A nanobody against a glutamyl-tRNA reductase dimerisation domain protein

The starting design was a 119-residue nanobody (VHH) set against a helical surface of its target, a tetrapyrrole biosynthesis glutamyl-tRNA reductase dimerisation domain-containing protein from unclassified Chloroflexota. All structures and binding outcomes described here were computed, and none was measured in an assay.

Target sequence: MTTGRGSPPRGTRRGPARHERPVIDEAALVAARAGDRLVAEARARSAERWLAYFEPLPDRLRDDELADLRRTALRARSAFGPKDSVRDALPAEVTEPFLAAVDKLLKELARREVGEG

Starting nanobody: ELQLVESGGGLVQAGGSLTVSCAASGDTFSRYDMGWSRQAPGKERELVAEIFPFGGAIYADTVKGRFTISRDNAKNTLYLQMNSLKPEDTAMYYCAALKWNRRSTFDHWGQGTQVTVSG

Modelled complex:
Amino acid sequence: MTTGRGSPPRGTRRGPARHERPVIDEAALVAARAGDRLVAEARARSAERWLAYFEPLPDRLRDDELADLRRTALRARSAFGPKDSVRDALPAEVTEPFLAAVDKLLKELARREVGEG
Amino acid sequence: ELQLVESGGGLVQAGGSLTVSCAASGDTFSRYDMGWSRQAPGKERELVAEIFPFGGAIYADTVKGRFTISRDNAKNTLYLQMNSLKPEDTAMYYCAALKWNRRSTFDHWGQGTQVTVSG
Repeated sequence: MTTGRGSPPRGTRRGPARHERPVIDEAALVAARAGDRLVAEARARSAERWLAYFEPLPDRLRDDELADLRRTALRARSAFGPKDSVRDALPAEVTEPFLAAVDKLLKELARREVGEG
Repeated sequence: ELQLVESGGGLVQAGGSLTVSCAASGDTFSRYDMGWSRQAPGKERELVAEIFPFGGAIYADTVKGRFTISRDNAKNTLYLQMNSLKPEDTAMYYCAALKWNRRSTFDHWGQGTQVTVSG
């Protein structure tokens, strides 16, 4: 048999593709563009902890299959906790649009899960 | 290369509590997403809980409100506090890690620690 990734069952696809969910896809792309600005600011300030945390994130928001997208958004959201927040290191100009976009994405993902049922 | 060693498993009565731990070494623990998965005999491995480097956590619906994942980055240790244990929680519990990158699948695993809940 194949490796740990296995073959999907014949005749079925993994859940819906992102292009079939345009509101979710657009929310993810908005978050990705805001994430690009956040990463650029982290790089400009040599905020290496935050750069390492966020650098792959915009590409994940662009490219993740729908099944993985919620986890990626939650990881991004977790950096905005009450302590050791990314807000303490980077200006609101980049952090707040990113957080708002991530929160919008999470809201739309929650609606989709009900609709998939 | 990150190495993971679980401990703290054992036999516990239903309704009881148990904490399992995972000691990490060999790389920078604080850069990893960490998690606990479990596998009961004859069943597929399932994610129990995941915790991000800065403390946000995700739980499987079957354990919400009963289990708490935590991490101590200074001690390179991951914990799972399990309360109100049920026989269906009986499984091998695995520590797992993912260094954040373009992947979303855990790619570092410990050997497991057995938790057995007797009714």

Residues are numbered sequentially along each chain, without an antibody numbering scheme. In CDR1, binder Asp33 formed salt bridges with target Arg71 and Arg75. In CDR2, Glu50 also paired with Arg71, while Phe52, Pro53, Phe54 and Ile58 covered target Arg49, Trp50, Tyr53, Leu74 and Arg75. CDR3 placed Trp100 between target Arg60 and Arg75, and its Arg102 reached target Asp59 and Asp63. Each step modified the baseline, meaning the best design so far.

1. W100F replaced the CDR3 tryptophan that lay against target Pro56, Leu57, Arg60, Thr72 and Arg75. The modelled interface after W100F was plausibly more stable, and the variant became the baseline. Phe100 kept all those contacts except Thr72, and a hydrogen bond to target Arg60 passed from the binder's Arg103 backbone to Ser104. The site apparently did not need the bulk of an indole.

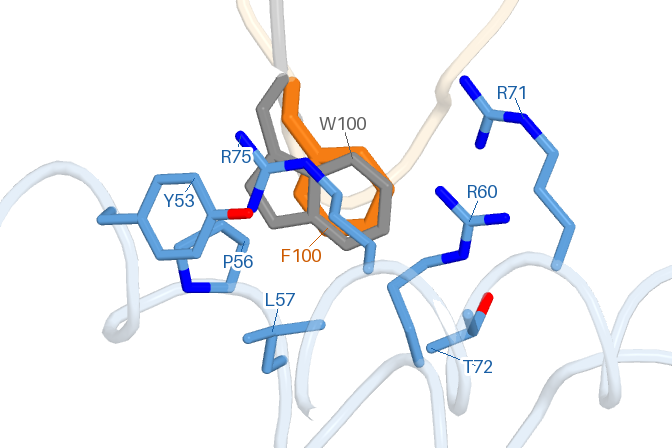
W100F beside target Pro56, Leu57, Arg60 and Arg75, with the old side chain gray, the new one orange and target residues blue. The close-ups each come from a single predicted structure, whose polar contacts are dashed; some don't hold up in repeat predictions, and the text doesn't count them.

2. F52Y added a hydroxyl to the CDR2 ring resting on target Leu74, Arg75 and Ser78. Given F52Y, the variant was expected to fall far short of the baseline in binding. Tyr52 exchanged target Leu74 for Tyr53, and binder Asp33 lost its salt bridge to target Arg71, although CDR3 gained some polar contacts. Accommodating the hydroxyl may have drawn the ring away from a favorable nonpolar contact.

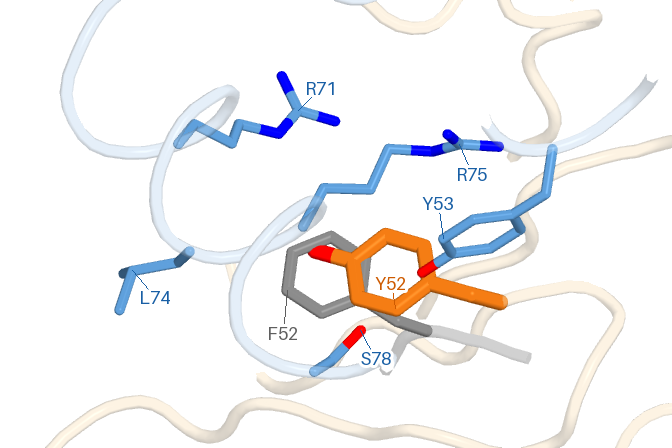
F52Y with target Tyr53, Arg71, Leu74, Arg75 and Ser78.

3. F54V/I58L changed two CDR2 residues: Phe54 touched target Arg49, Trp50 and Tyr53, and Ile58 touched target Arg71 and Leu74. The variant's predicted engagement with the target intensified, and both substitutions were carried forward. Val54 traded target Arg49 for Ser78, which binder Phe52 released, while Leu58 stayed on Leu74. A compact valine may have fitted better beside the target's aromatic rings, though this step did not separate the two substitutions.

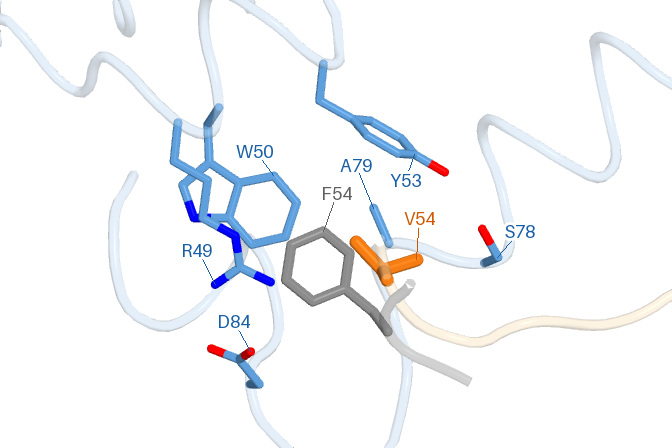
F54V with target Arg49, Trp50, Tyr53 and Ser78.

4. G56Q gave a side chain to a CDR2 glycine that only grazed target Ser78. The computed interface after G56Q was plausibly less stable. Gln56 settled against that serine and no other contact changed, so the contacts did not explain the decline.

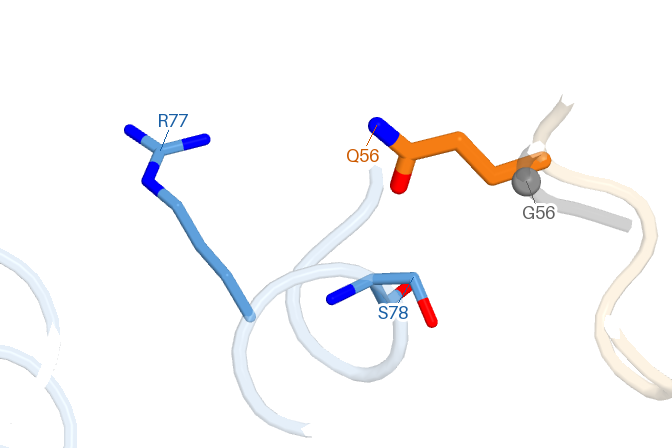
G56Q with target Arg77 and Ser78.

5. D33E/V54Y/F100H/S104D spanned all three CDRs. Asp33 paired with target Arg75, Val54 met target Trp50, Tyr53 and Ser78, Phe100 occupied the site by target Pro56, and Ser104 skimmed target Gly4, Arg5 and Arg60. The variant was expected to bind less well than the baseline. The pose shifted, bringing Tyr54 to target Ser78, Gly81 and Pro82, and His100 to target Tyr53. Glu33 kept the salt bridge, and Asp104 paired with target Arg60 and Arg75. Lost nonpolar packing, along with binder Arg31 approaching the like-charged target Arg49, may have outweighed the new ion pairs.

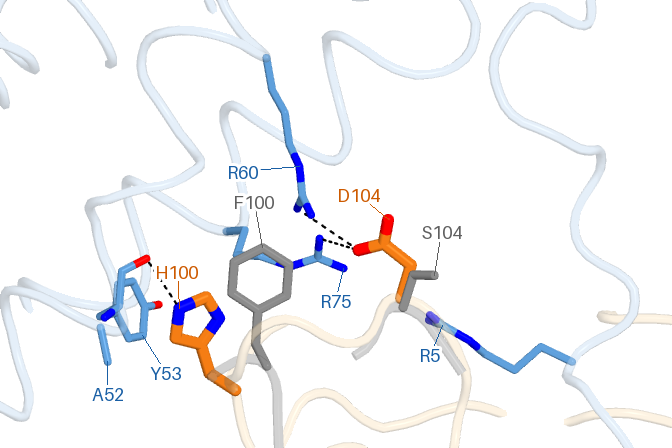
F100H and S104D near target Tyr53, Arg60 and Arg75, with the old binder laid onto the new pose.

6. R31T/V54F/N101S/R103G altered Arg31, which touched target Ala52, and Val54, beside target Trp50, Tyr53 and Ser78. Binder Asn101 and Arg103 only brushed target Pro56 and Arg60, respectively. Predicted engagement faded. Thr31 had no lasting contact and Phe54 swapped target Ser78 for Arg49, while Ser101 met Pro56 and Gly103 made a backbone hydrogen bond to Arg60. The restored ring was one possible cause among several.

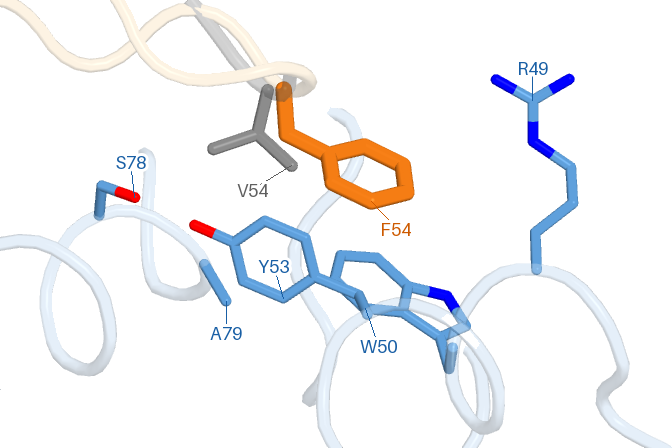
V54F with target Arg49, Trp50, Tyr53 and Ser78.

7. F52V shortened the CDR2 side chain lying across target Leu74 and Arg75. The interface after F52V was predicted to be far less stable, and the nanobody could no longer be placed reliably. Valine probably lacked the reach and flat face needed to cover both the leucine and the arginine's aliphatic stem.

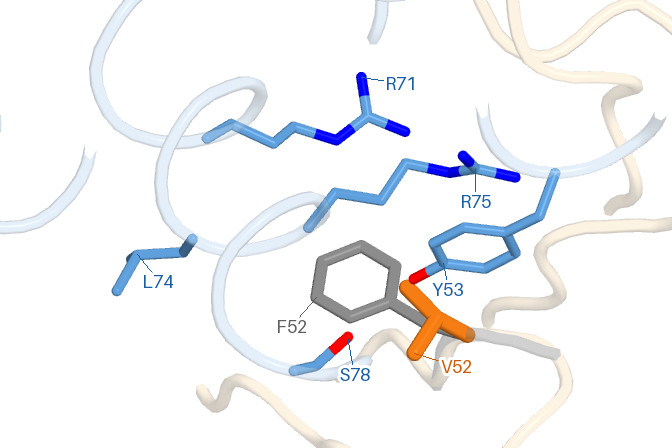
F52V laid onto the earlier pose, near target Leu74 and Arg75.

8. D33Y/E50D/V54T/L98I changed the binder acids paired with target Arg75 and Arg71, the valine beside target Trp50, and a CDR3 leucine at the edge of Arg71. Given these substitutions, expected binding fell far below the baseline. No dependable pose emerged. Removing one carboxylate and shortening the reach of the other could have weakened both salt bridges, while Thr54 brought a hydroxyl to a largely nonpolar contact.

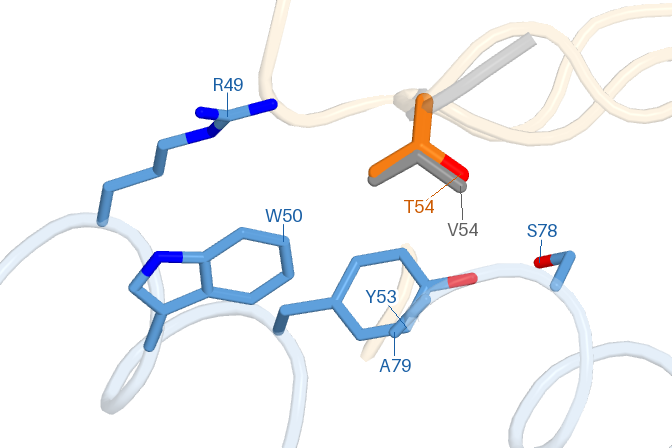
V54T laid onto the earlier pose, near target Trp50, Tyr53 and Ser78.

9. D33Y/F52D/G56Y/S104T replaced Asp33 and Phe52, both on target Arg75, along with Gly56 and Ser104, which lightly touched the target near Ser78 and Arg60. Modelled engagement faded sharply, leaving the pose uncertain. The likely cost was losing an ion pair and an aromatic cover together, and an aspartate would be a poor partner for target Leu74.

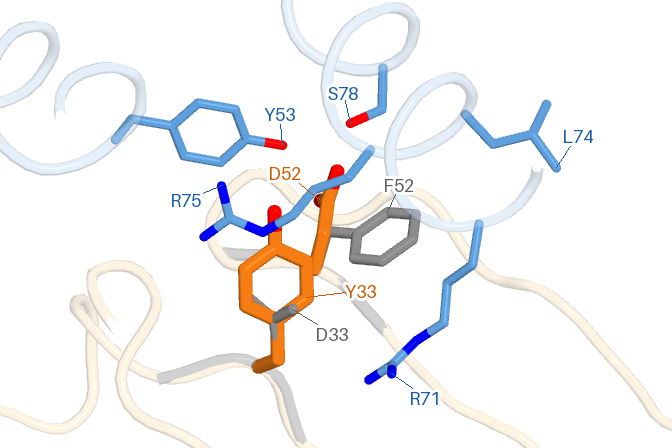
D33Y and F52D laid onto the earlier pose, near target Arg71, Leu74 and Arg75.

10. D33S/L98V exchanged the CDR1 aspartate paired with target Arg75 and the leucine that scarcely reached target Arg71. The predicted interface was much less stable, with no trustworthy pose. Serine is small and polar but cannot form a salt bridge, which suggested that the charge mattered. A contribution from L98V could not be excluded.

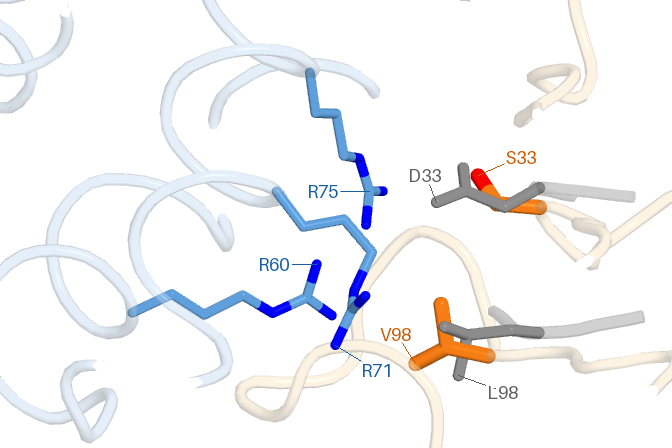
D33S and L98V with target Arg60, Arg71 and Arg75.

11. R31T/L98A trimmed Arg31, which leaned on target Ala52, and Leu98, in marginal contact with target Arg71. The variant was expected to fall short of the baseline in binding. Neither new residue held a steady contact, and the pose moved, with binder Arg102 pairing with target Asp59 and binder Ser104 meeting target Asp68. Either the lost Ala52 contact or poorer support for CDR3 might have been responsible.

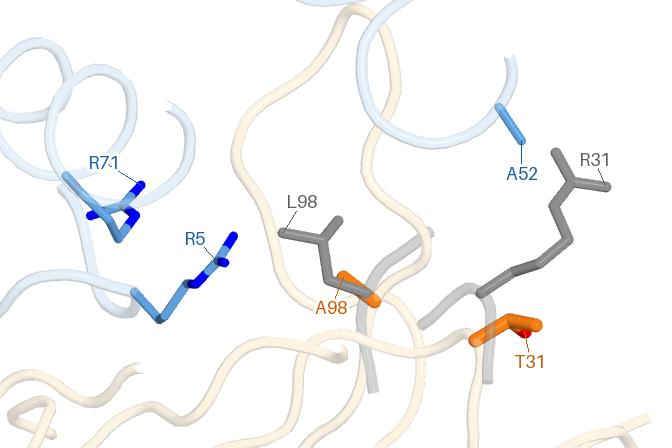
R31T and L98A with target Arg5, Ala52 and Arg71.

12. D33L/P53D replaced the acid facing target Arg75 and the CDR2 proline resting on target Tyr53. Predicted engagement dropped steeply, and no reliable arrangement was found. Both substitutions plausibly mismatched their surroundings, offering a hydrocarbon to a positive charge and a carboxylate to an aromatic ring.

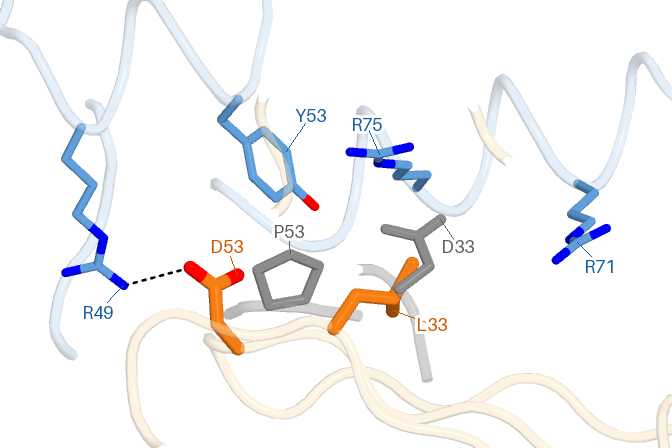
D33L and P53D with target Arg49, Tyr53, Arg71 and Arg75.

13. D33Y/E50Y/P53V/L98D changed the binder's salt-bridge partners for target Arg75 and Arg71, the proline on target Tyr53, and the leucine bordering Arg71. The computed interface was far less stable, and its contacts could not be assigned with confidence. Two bulky, neutral rings probably disrupted charge pairing that the new Asp98 could not restore.

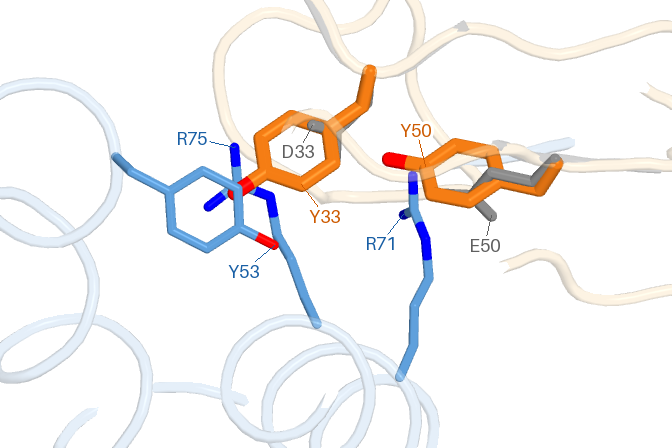
D33Y and E50Y laid onto the earlier pose, near target Tyr53, Arg71 and Arg75.

14. L98M/F100L/N101T/D107T reworked CDR3. Phe100 lay against target Pro56, Leu57, Arg60 and Arg75, Leu98 and Asn101 grazed target Arg71 and Pro56, and Asp107 had no regular partner on the target. The variant was expected to surpass the baseline in binding, and it became the new baseline. Leu100 kept the ring's contacts except Leu57, and Thr101 made a backbone hydrogen bond to Arg60. Binder Arg102 gained a salt bridge to target Asp59, and binder Val54 reached target Ala79, while Met98 and Thr107 made no steady contact. The loop may have seated better, but no single substitution could be credited.

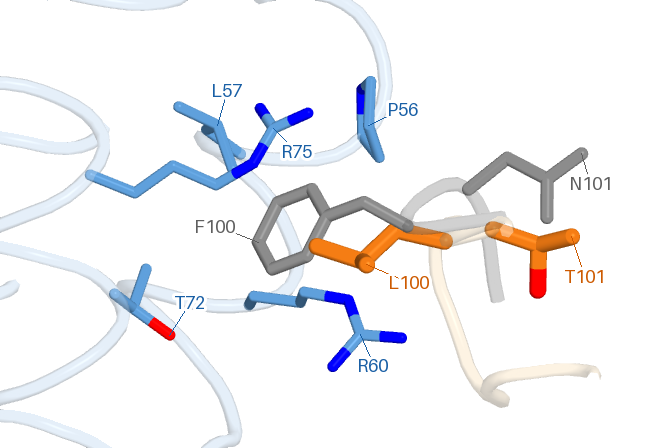
F100L and N101T with target Pro56, Leu57, Arg60 and Arg75.

15. V54F replaced the valine that now touched target Trp50, Tyr53, Ser78 and Ala79. The variant's modelled engagement faded greatly. Phe54 gained target Arg49 but left Ser78 and Ala79, and the pose shifted. Binder Arg103 lost its salt bridge to target Asp63, and binder Thr105 its hydrogen bond to target Arg60. This single substitution suggested that bulk at position 54 could disturb contacts as far away as CDR3, consistent with steps 3, 5 and 6.

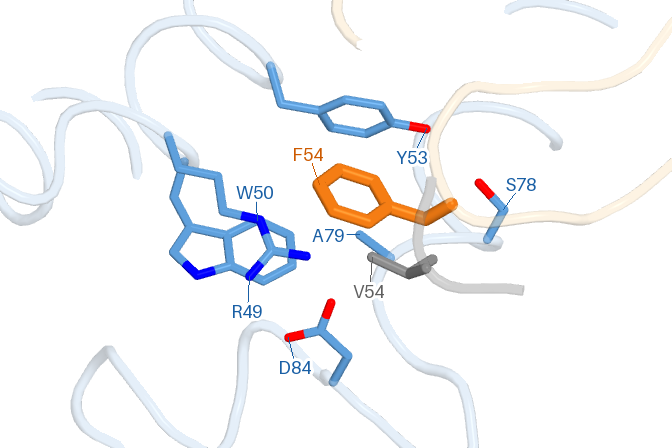
V54F with target Arg49, Trp50, Tyr53, Ser78 and Ala79.

16. G56Q was tried on the newer baseline, where the glycine still only skimmed target Ser78. The modelled interface was plausibly about as stable as before, and the baseline was retained. Gln56 contacted Ser78, but binder Val54 lost target Ala79 and binder Arg103 lost its pairing with target Asp63. Gains and losses may have cancelled; as in step 4, the added contact brought no net benefit.

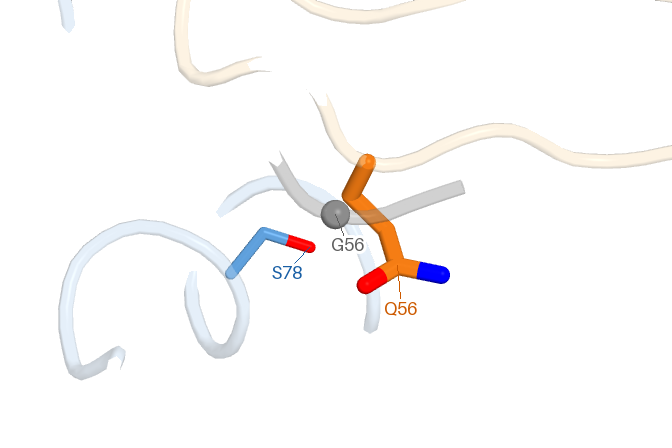
G56Q with target Ser78.

17. F52E/P53W/V54H/L100Q replaced Phe52 on target Leu74 and Arg75, Pro53 and Val54 around target Tyr53, and Leu100 on target Pro56, Arg60 and Arg75. The variant was expected to bind far more weakly than the baseline, and it had no credible pose. Making three nonpolar side chains polar or charged while enlarging the proline probably dismantled the central packing.

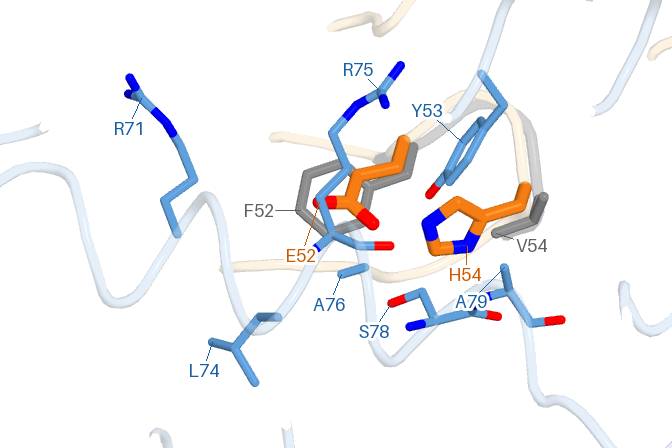
V54H and F52E laid onto the earlier pose, near target Tyr53, Leu74, Arg75 and Ser78.

The best design came from step 14 and carried F54V/I58L/L98M/W100L/N101T/D107T relative to the start. It was predicted to bind far better than the starting nanobody, with a confidently modelled interface.

Final nanobody: ELQLVESGGGLVQAGGSLTVSCAASGDTFSRYDMGWSRQAPGKERELVAEIFPVGGALYADTVKGRFTISRDNAKNTLYLQMNSLKPEDTAMYYCAAMKLTRRSTFTHWGQGTQVTVSG

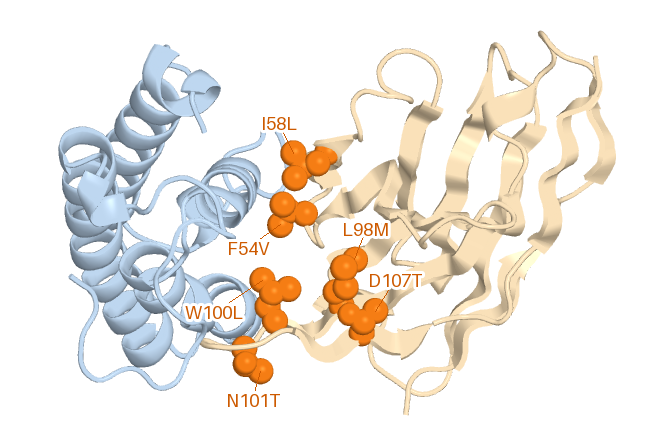
The final complex, with the target pale blue, the binder pale orange and side chains that differ from the start as orange spheres.

For this target, the predictions favored a nonpolar core of well-sized side chains. The binder placed Phe52 on target Leu74 and Arg75, Pro53 on target Tyr53, a compact Val54 among target Trp50, Tyr53, Ser78 and Ala79, and Leu58 on target Arg71 and Leu74. At binder position 100, phenylalanine was preferred to tryptophan, and leucine served in the best combination.

Around that core, they favored complementary polar groups: binder Asp33 against target Arg75, binder Arg102 and Arg103 against target Glu55, Asp59 and Asp63, and hydrogen bonds from binder Thr101, Ser104 and Thr105 to target Arg60. Every variant lacking Asp33 was predicted to bind worse, although that residue was never changed alone. The clearest things to avoid were tyrosine or valine at binder position 52 and phenylalanine at 54. Combinations that put polar or charged groups into the core were also disfavored, and glutamine offered no predicted advantage over glycine at 56.